The target is the bacterial ATP-dependent Clp protease adaptor protein ClpS: MKTELFPHLETIGEPESDTATIERFDAIEDNFAKAGNGYRVLLYNDDHTEVDDVIKQIIKATQCSVDKAVQIMLEAHHKGRAICYRGAREKCQKVALVLREIRLQCEVDCD

The starting nanobody, numbered sequentially along its chain: EVQLVESGGGLVQPGGSLRLSCAASGYTSRLVYTGWYRQAPGKGREFVAAIYSLDYTKYADSVKGRFTISRDNSKNTVYLQMNSLRAEDTAVYYCAAEEYGSPGKIYWGQGTQVTVSS

A model of the two together, with the target as the first chain:
């Protein structure tokens, strides 16, 4: 049986916090093979962008699946930032330009 | 702030169906997901189903094929259609939502009781 991509929930008999049963989508797929040029695009979370817009823009910029875009958004949510693309410098710069069309915060750096 | 109000719980026979509703109010455009958790007596809360952006959905293995989560954005409401109910589905069902950028800050509804018995 295939395990869910979401992290396992911890079921706990009534501790002080009852939020421990929430399944989180913490698994971050290492789905961009390291490119020969070794660049990456880092996407940061923010406190103002609508979540639908974040997802749509990731898909527009990287041409990934909805599932992958949700995973990237969740990583940025949980960890403050996420690698959303790996590749050659010029492609990473294009990805960053598309993300910035709606003022998402991102960086291009060496991997 | 976001407020969540569940409805639609009740008593139903095994094999029956119920539809739960979770009405959301407040600023909902930054919610990562809206979803359902349940808590049976003497157990912790467990994940049931969640709906994300672009209607991407996830289900617990125990409910796949029987439960369907959906959303009506015009009503700011998320639904859980529960079919082929079993005694094991008896629980308080909670609506939950999490705000982007604030991991672990979860809005909870008050819960609605679902009881499946003969």
């Amino acid at each position: 049986m295939k395990t869910e991509l979401f992290p396992h929930l911890e079921t706990i008999g009534e501790p002080e916090s009852d939020t421990a049963t929430i399944e989180r989508f913490d698994a971050i797929e290492d789905n961009f093979a390291k490119a020969g040029n070794g660049y990456r695009v880092l996407l940061y979370n923010d406190d103002h962008t609508e979540v639908d817009d974040v997802i749509k823009q990731i898909i527009k910029a990287t041409q990934c699946s909805v599932d992958k875009a949700v995973q990237i958004m969740l990583e940025a949510h949980h960890k403050g930032r996420a690698i959303c693309y790996r590749g050659a410098r010029e492609k990473c710069q294009k990805v960053a330009l598309v993300l910035r069309e709606i003022r998402l915060q991102c960086e291009v750096d060496c991997d | 702030e976001v407020q969540l109000v569940e409805s639609g719980g009740g008593l139903v026979q095994p094999g029956g169906s119920l539809r739960l509703s979770c009405a959301a109010s407040g600023y909902t455009s930054r919610l990562v997901y809206t979803g359902w958790y349940r808590q049976a007596p003497g157990k912790g809360r467990e994940f049931v189903a969640a709906i994300y952006s672009l209607d991407y959905t996830k289900y617990a293995d125990s409910v796949k094929g029987r439960f369907t989560i959906s959303r009506d954005n015009s009503k700011n409401t998320v639904y859980l259609q529960m079919n082929s109910l079993r005694a094991e589905d008896t629980a308080v069902y909670y609506c939950a939502a999490e705000e982007y950028g604030s991991p672990g800050k979860i809005y909870w509804g008050q819960g609605t009781q679902v009881t499946v018995s003969s």

Every structure and outcome here comes from a prediction model, and no binding has been measured.

## Mutant 1

What do S29->G in the nanobody's CDR1 and S102->N in its CDR3 do? Together they are predicted to boost binding, and the mutant becomes the baseline. G29 gives up serine's packing on target E50 but keeps the backbone hydrogen bond to target V51. As the pose shifts, binder Y27 packs against E50 and hydrogen-bonds to it. Position 102 only grazes the target, though neither mutation can be credited alone.

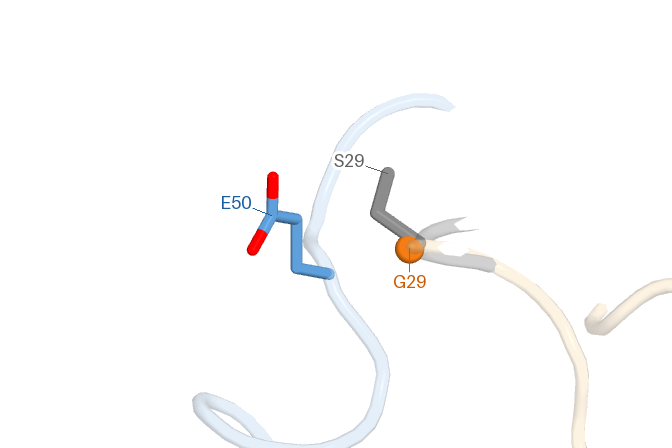
S29->G beside target E50, with the old side chain gray, the new one orange and the target blue. Here and below, any dashes link polar atoms that lie close in one sampled model; the text follows the consensus of the predictions, so the two can differ.

## Mutant 2

How does R30->S fare with Y56->F in CDR2? The mutant is less likely to bind, by the model. Binder R30 forms a salt bridge with target D46 and hydrogen-bonds to the D46 and T49 backbone; the short serine contacts target E50 and V51 instead. F56 still packs but lacks the hydroxyl that bonded to target D67.

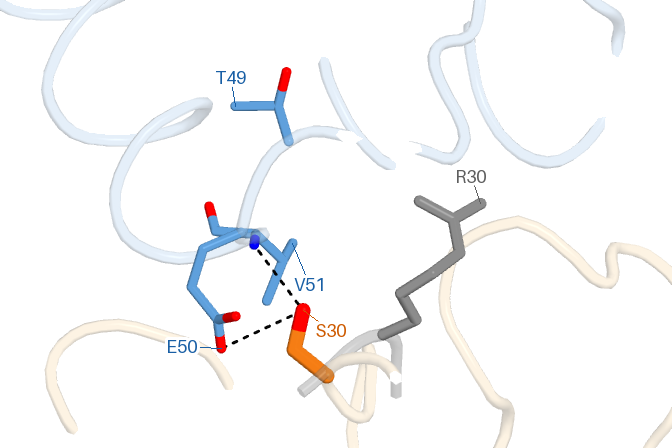
R30->S with target T49, E50 and V51.

## Mutant 3

What about R30->Y with Y100->R in CDR3? This pair is predicted to diminish binding sharply. R100 takes over the salt bridge to target D46, while Y30 merely rests on target T49 and E50. Tyrosine 100's packing on target M73 and H77 disappears, so the two side chains do not seem interchangeable.

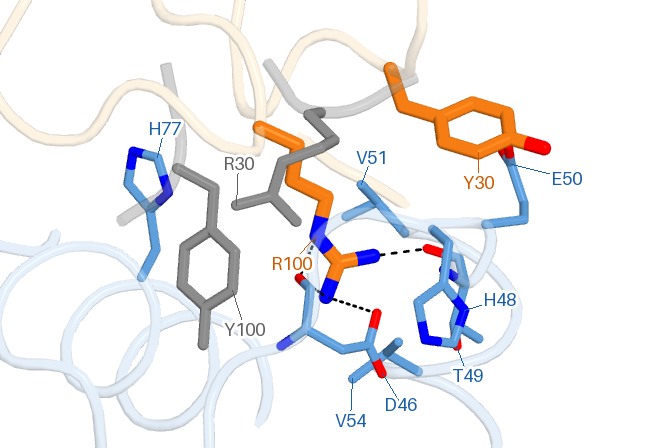
Y100->R and R30->Y near target D46, T49, E50 and H77.

## Mutant 4

Do Y27->H and Y56->H make a difference? The mutant is about as likely to bind, by the model, and the baseline stays. H27 loses touch with target E50, while H56 keeps the hydrogen bond to target D67 but leaves V70. Those lost contacts appear dispensable here.

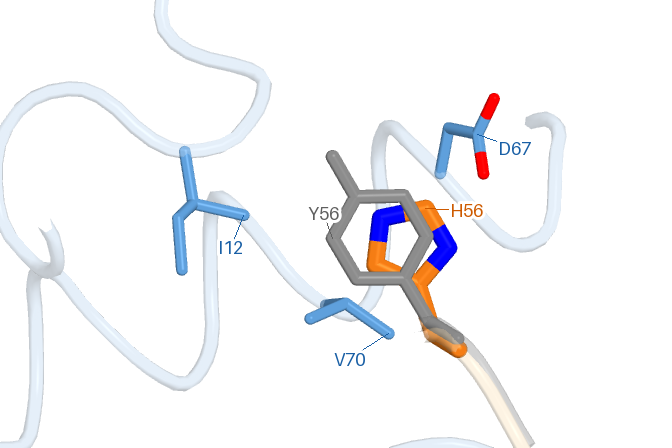
Y56->H with target D67 and V70.

## Mutant 5

What happens with G29->R? It is predicted to diminish binding. The backbone bond to target V51 survives, and the arginine packs on target E50, where binder Y27 stops packing. A positive charge beside an acid is apparently not enough to pay for replacing glycine.

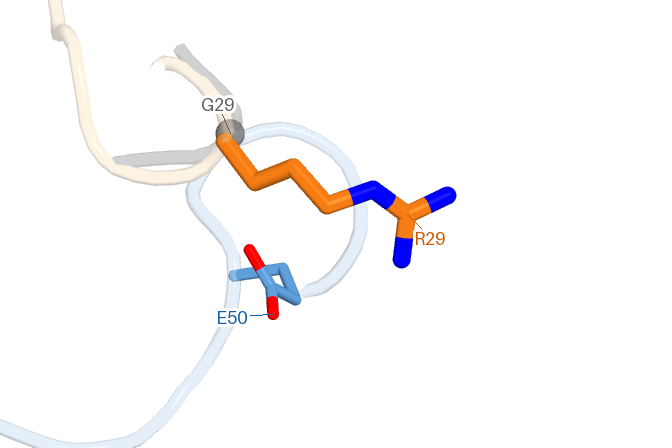
G29->R beside target E50.

## Mutant 6

How do R30->D and the CDR2 mutation S53->T fare? The mutant is far less likely to bind, by the model, which cannot place it reliably. Aspartate replaces the salt bridge partner of target D46 with a like charge, probably causing repulsion. Threonine also adds bulk where serine met target D52 and I55, so either could contribute.

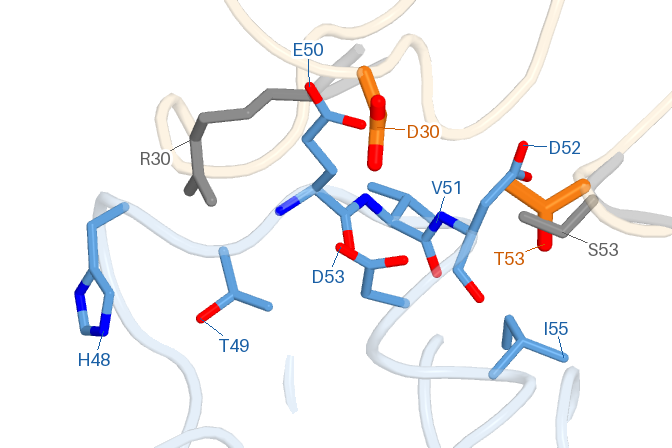
R30->D and S53->T laid onto the earlier pose, near target T49, E50, D52 and I55.

## Mutant 7

What does Y100->R do alone? It is predicted to diminish binding. The arginine trades packing on target N45, M73 and H77 for a salt bridge to D46, and binder R30 loses its bond to that residue's backbone. The two arginines may compete. The steeper drop in mutant 3 suggests that R30->Y carries its own cost.

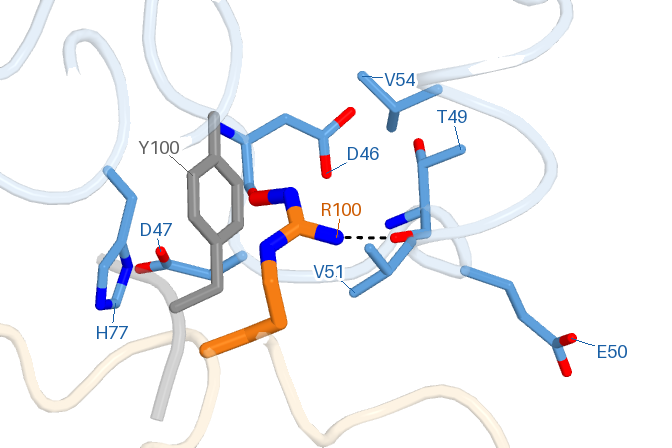
Y100->R with target D46, T49, V51 and H77.

## Mutant 8

How about G29->V? By the model, this mutant is much less likely to bind. The backbone bond to target V51 breaks, and binder Y27 leaves target E50 as the pose shifts. A branched side chain may prevent the loop shape that glycine allows.

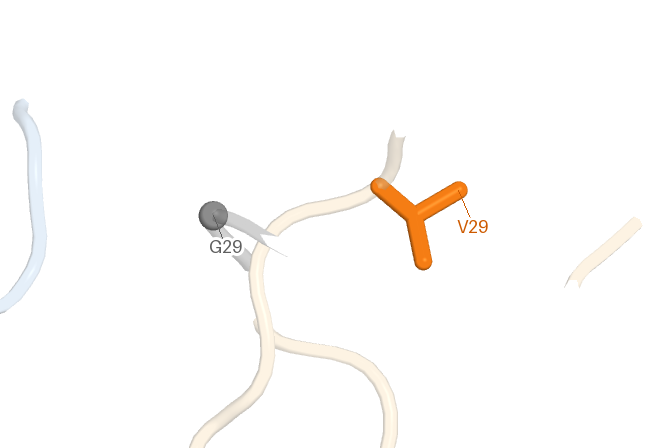
G29->V, with no target residue close enough to draw.

## Mutant 9

What is the effect of E99->G in CDR3? It is predicted to boost binding and joins the baseline. Both residues only brush target H77, so the contacts do not explain the gain. Removing a negative charge near an acidic surface, or freeing the loop's backbone, might help.

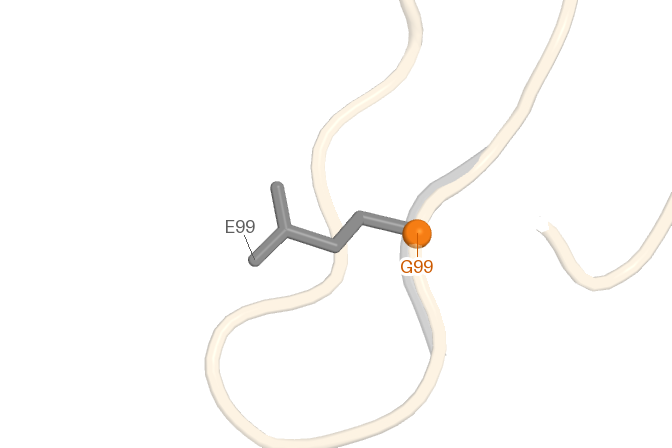
E99->G, with no target residue close enough to draw.

## Mutant 10

What follows from G29->S with K105->G in CDR3? The model makes this mutant far less likely to bind. The restored serine misses the backbone bond to target V51, and binder Y27 loses target E50. Position 105 has no lasting contact either way. Since serine made that bond in the starting design, the surrounding loops probably matter too.

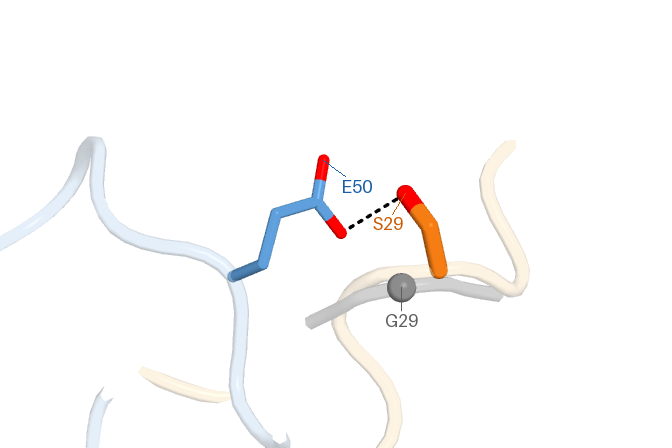
G29->S beside target E50.

## Mutant 11

How does Y27->R combine with G29->L? The pair is predicted to diminish binding greatly. Neither new residue holds on to the target, so their bonds to target E50 and V51 vanish. Binder R30 also loses its salt bridge to target D46, suggesting that much of CDR1 is dislodged.

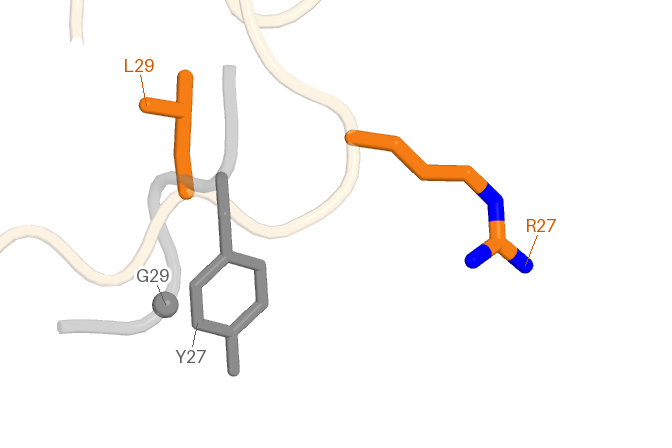
Y27->R and G29->L, with no target residue close enough to draw.

## Mutant 12

What does G101->L in CDR3 do? It leaves the nanobody far less likely to bind, by the model, with no dependable pose. Glycine's backbone hydrogen-bonds to target H77, and such a close approach probably leaves no room for leucine.

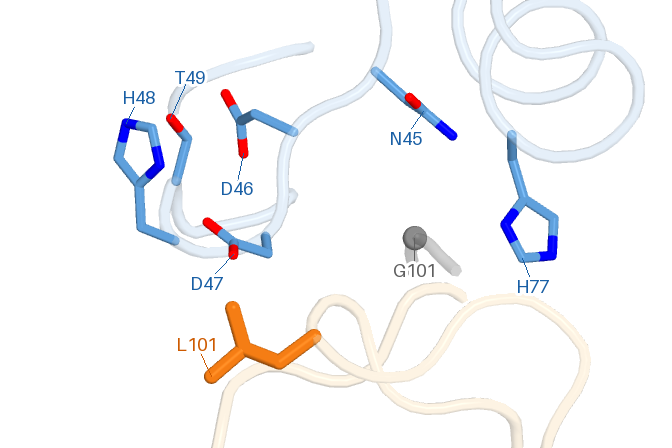
G101->L laid onto the earlier pose, near target N45, D46 and H77.

## Mutant 13

What about Y27->R with S53->Y? A large drop in binding is predicted. R27 gives up target E50. Y53 loses serine's hydrogen bond to target D52 and spreads over target V51, I55, V70, M73 and L74, while binder V32 and Y52 lose packing there. The ring may simply displace its neighbors.

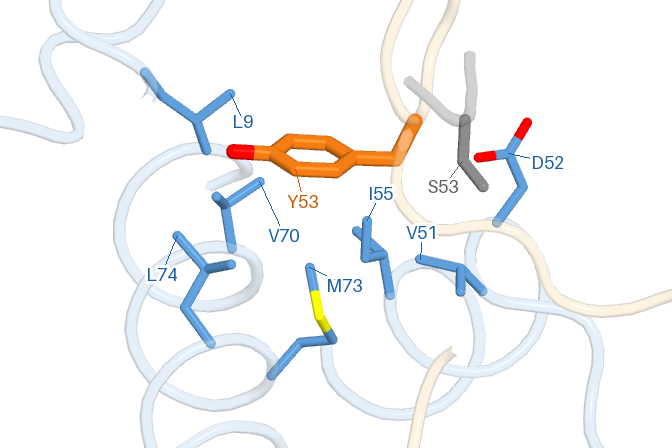
S53->Y among target V51, I55, V70, M73 and L74.

## Mutant 14

How does R30->Y fare with I106->R in CDR3? This mutant is much less likely to bind, by the model, and its placement is uncertain. Tyrosine cannot supply the salt bridge to target D46. I106 had no stable target contact, though replacing it could disturb the loop.

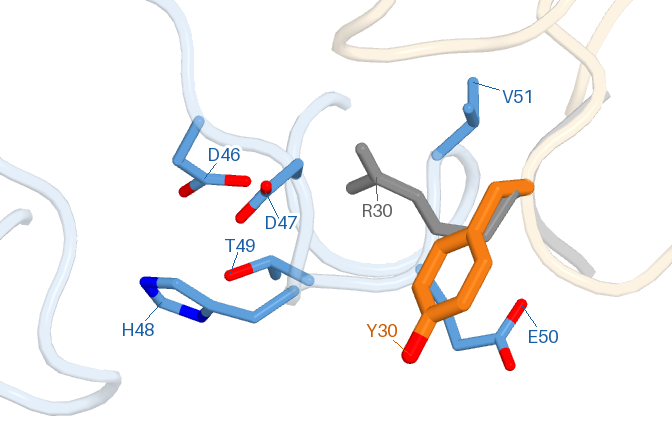
R30->Y near target D46, D47, H48 and T49.

## Mutant 15

What do R30->I and L31->I do in CDR1? They are predicted to diminish binding severely, and no reliable pose emerges. L31 only skimmed target V51. The likelier cause is position 30, where isoleucine offers neither charge nor side-chain hydrogen bonds to target D46 and T49.

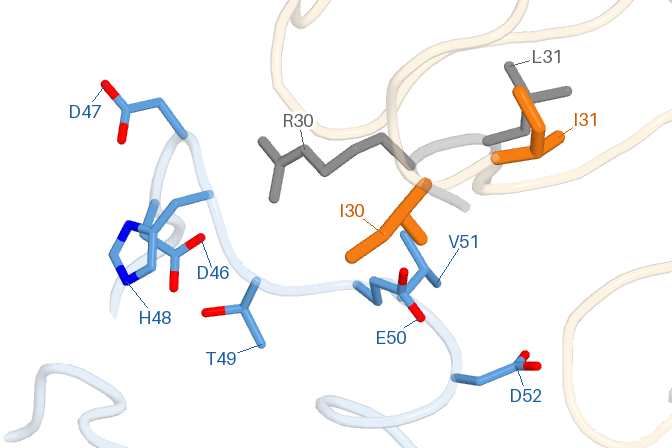
R30->I and L31->I laid onto the earlier pose, near target D46, T49 and V51.

## Mutant 16

And G101->F? The model again finds no trustworthy pose and makes the mutant far less likely to bind. Like leucine, phenylalanine probably crowds the spot where the binder's backbone meets target H77.

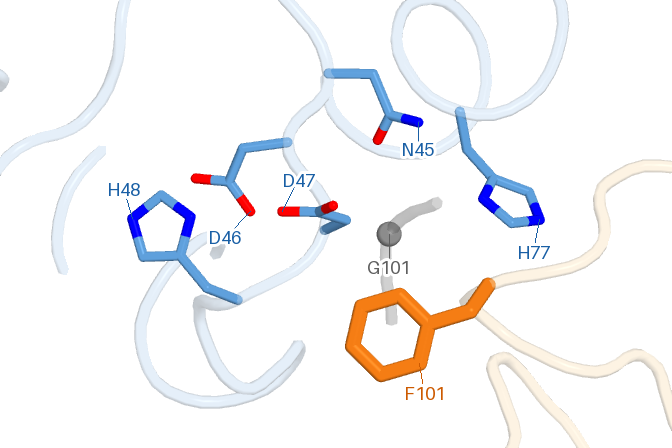
G101->F near target N45, D46 and H77.

## Mutant 17

What does S53->T do alone? It is predicted to diminish binding. The hydrogen bond to target D52 remains, but the pose shifts: binder Y52 leaves target V70, and binder L54 leaves target K56 and V66. Even an extra methyl group seems to unsettle CDR2.

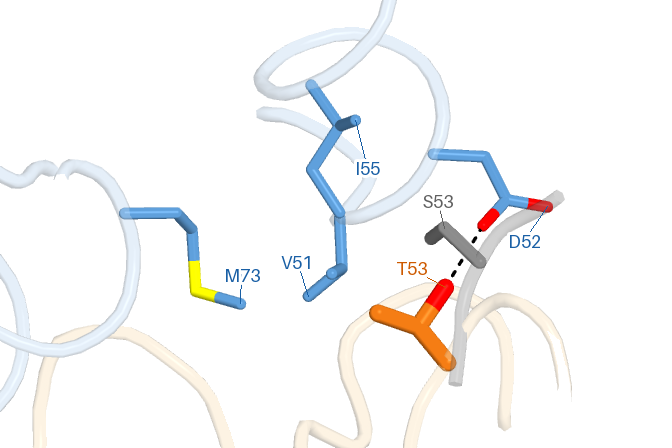
S53->T with target V51, D52, I55 and M73.

## Mutant 18

How does Y100->S fare? By the model, the mutant is much less likely to bind and cannot be positioned with confidence. Serine is presumably too small to fill the space tyrosine occupied among target N45, V51, M73 and H77.

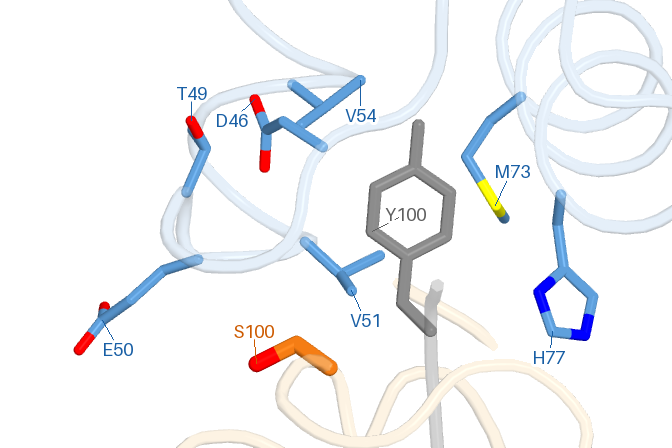
Y100->S laid onto the earlier pose, near target V51, M73 and H77.

## Mutant 19

What comes of K58->E in CDR2 with N102->T in CDR3? They are predicted to boost binding, and both enter the baseline. Position 58 moves from target F6 to L9, while T102 just grazes target H77. Binder Y33 now packs on target H8, and framework residues Y37 and R45 engage target I12, although binder Y56 loses its bond to target D67. The wider grip may explain the gain, but the mutations' shares are unknown.

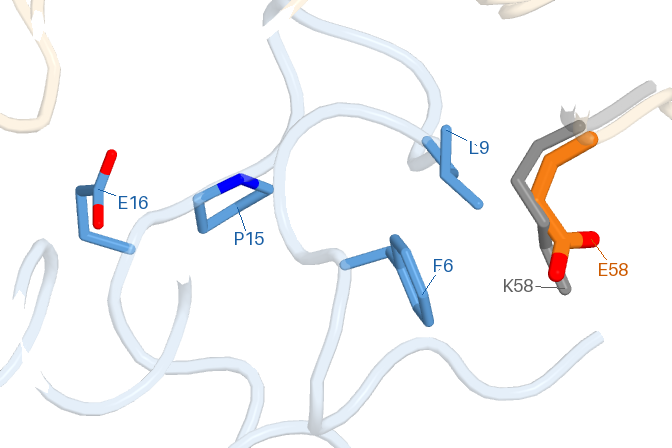
K58->E with target F6, L9, P15 and E16.

## What the predictions favor

The best design carries S29->G, K58->E, E99->G and S102->T, and is far more likely to bind than the start, by the model, with a confidently predicted interface: EVQLVESGGGLVQPGGSLRLSCAASGYTGRLVYTGWYRQAPGKGREFVAAIYSLDYTEYADSVKGRFTISRDNSKNTVYLQMNSLRAEDTAVYYCAAEGYGTPGKIYWGQGTQVTVSS

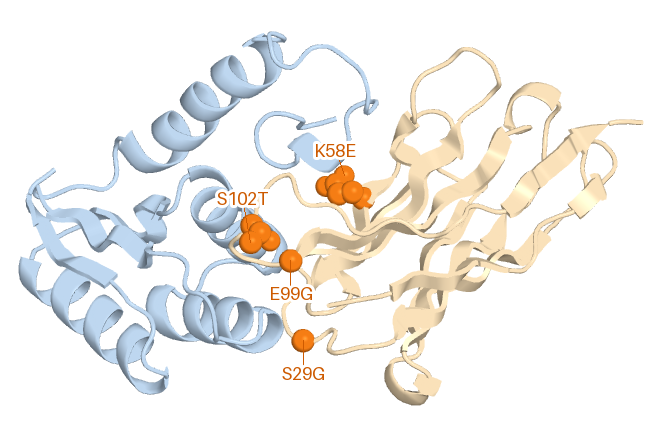
The final complex, with the target pale blue, the binder pale orange and changed side chains as orange spheres.

The predictions favor arginine at binder position 30, reaching target D46 and the backbone of its loop, and tyrosine at 100, packed among target V51, M73 and H77. They favor small residues where the chains come closest: glycine at 29 against target V51, glycine at 101 against H77, and serine at 53 beside D52. Glycine also beats glutamate at 99, for unclear reasons.

Around this core, binder Y52, L54 and Y56 cover the target's hydrophobic I55, V66, V70 and L74, while Y33, E58 and the framework hold the target's N-terminal stretch. Binder positions 27 and 56 appear more forgiving, accepting histidine together.

The changes to avoid, by the model, are added bulk at 29, 53 or 101, loss of the arginine at 30, and a small or positively charged replacement for the tyrosine at 100.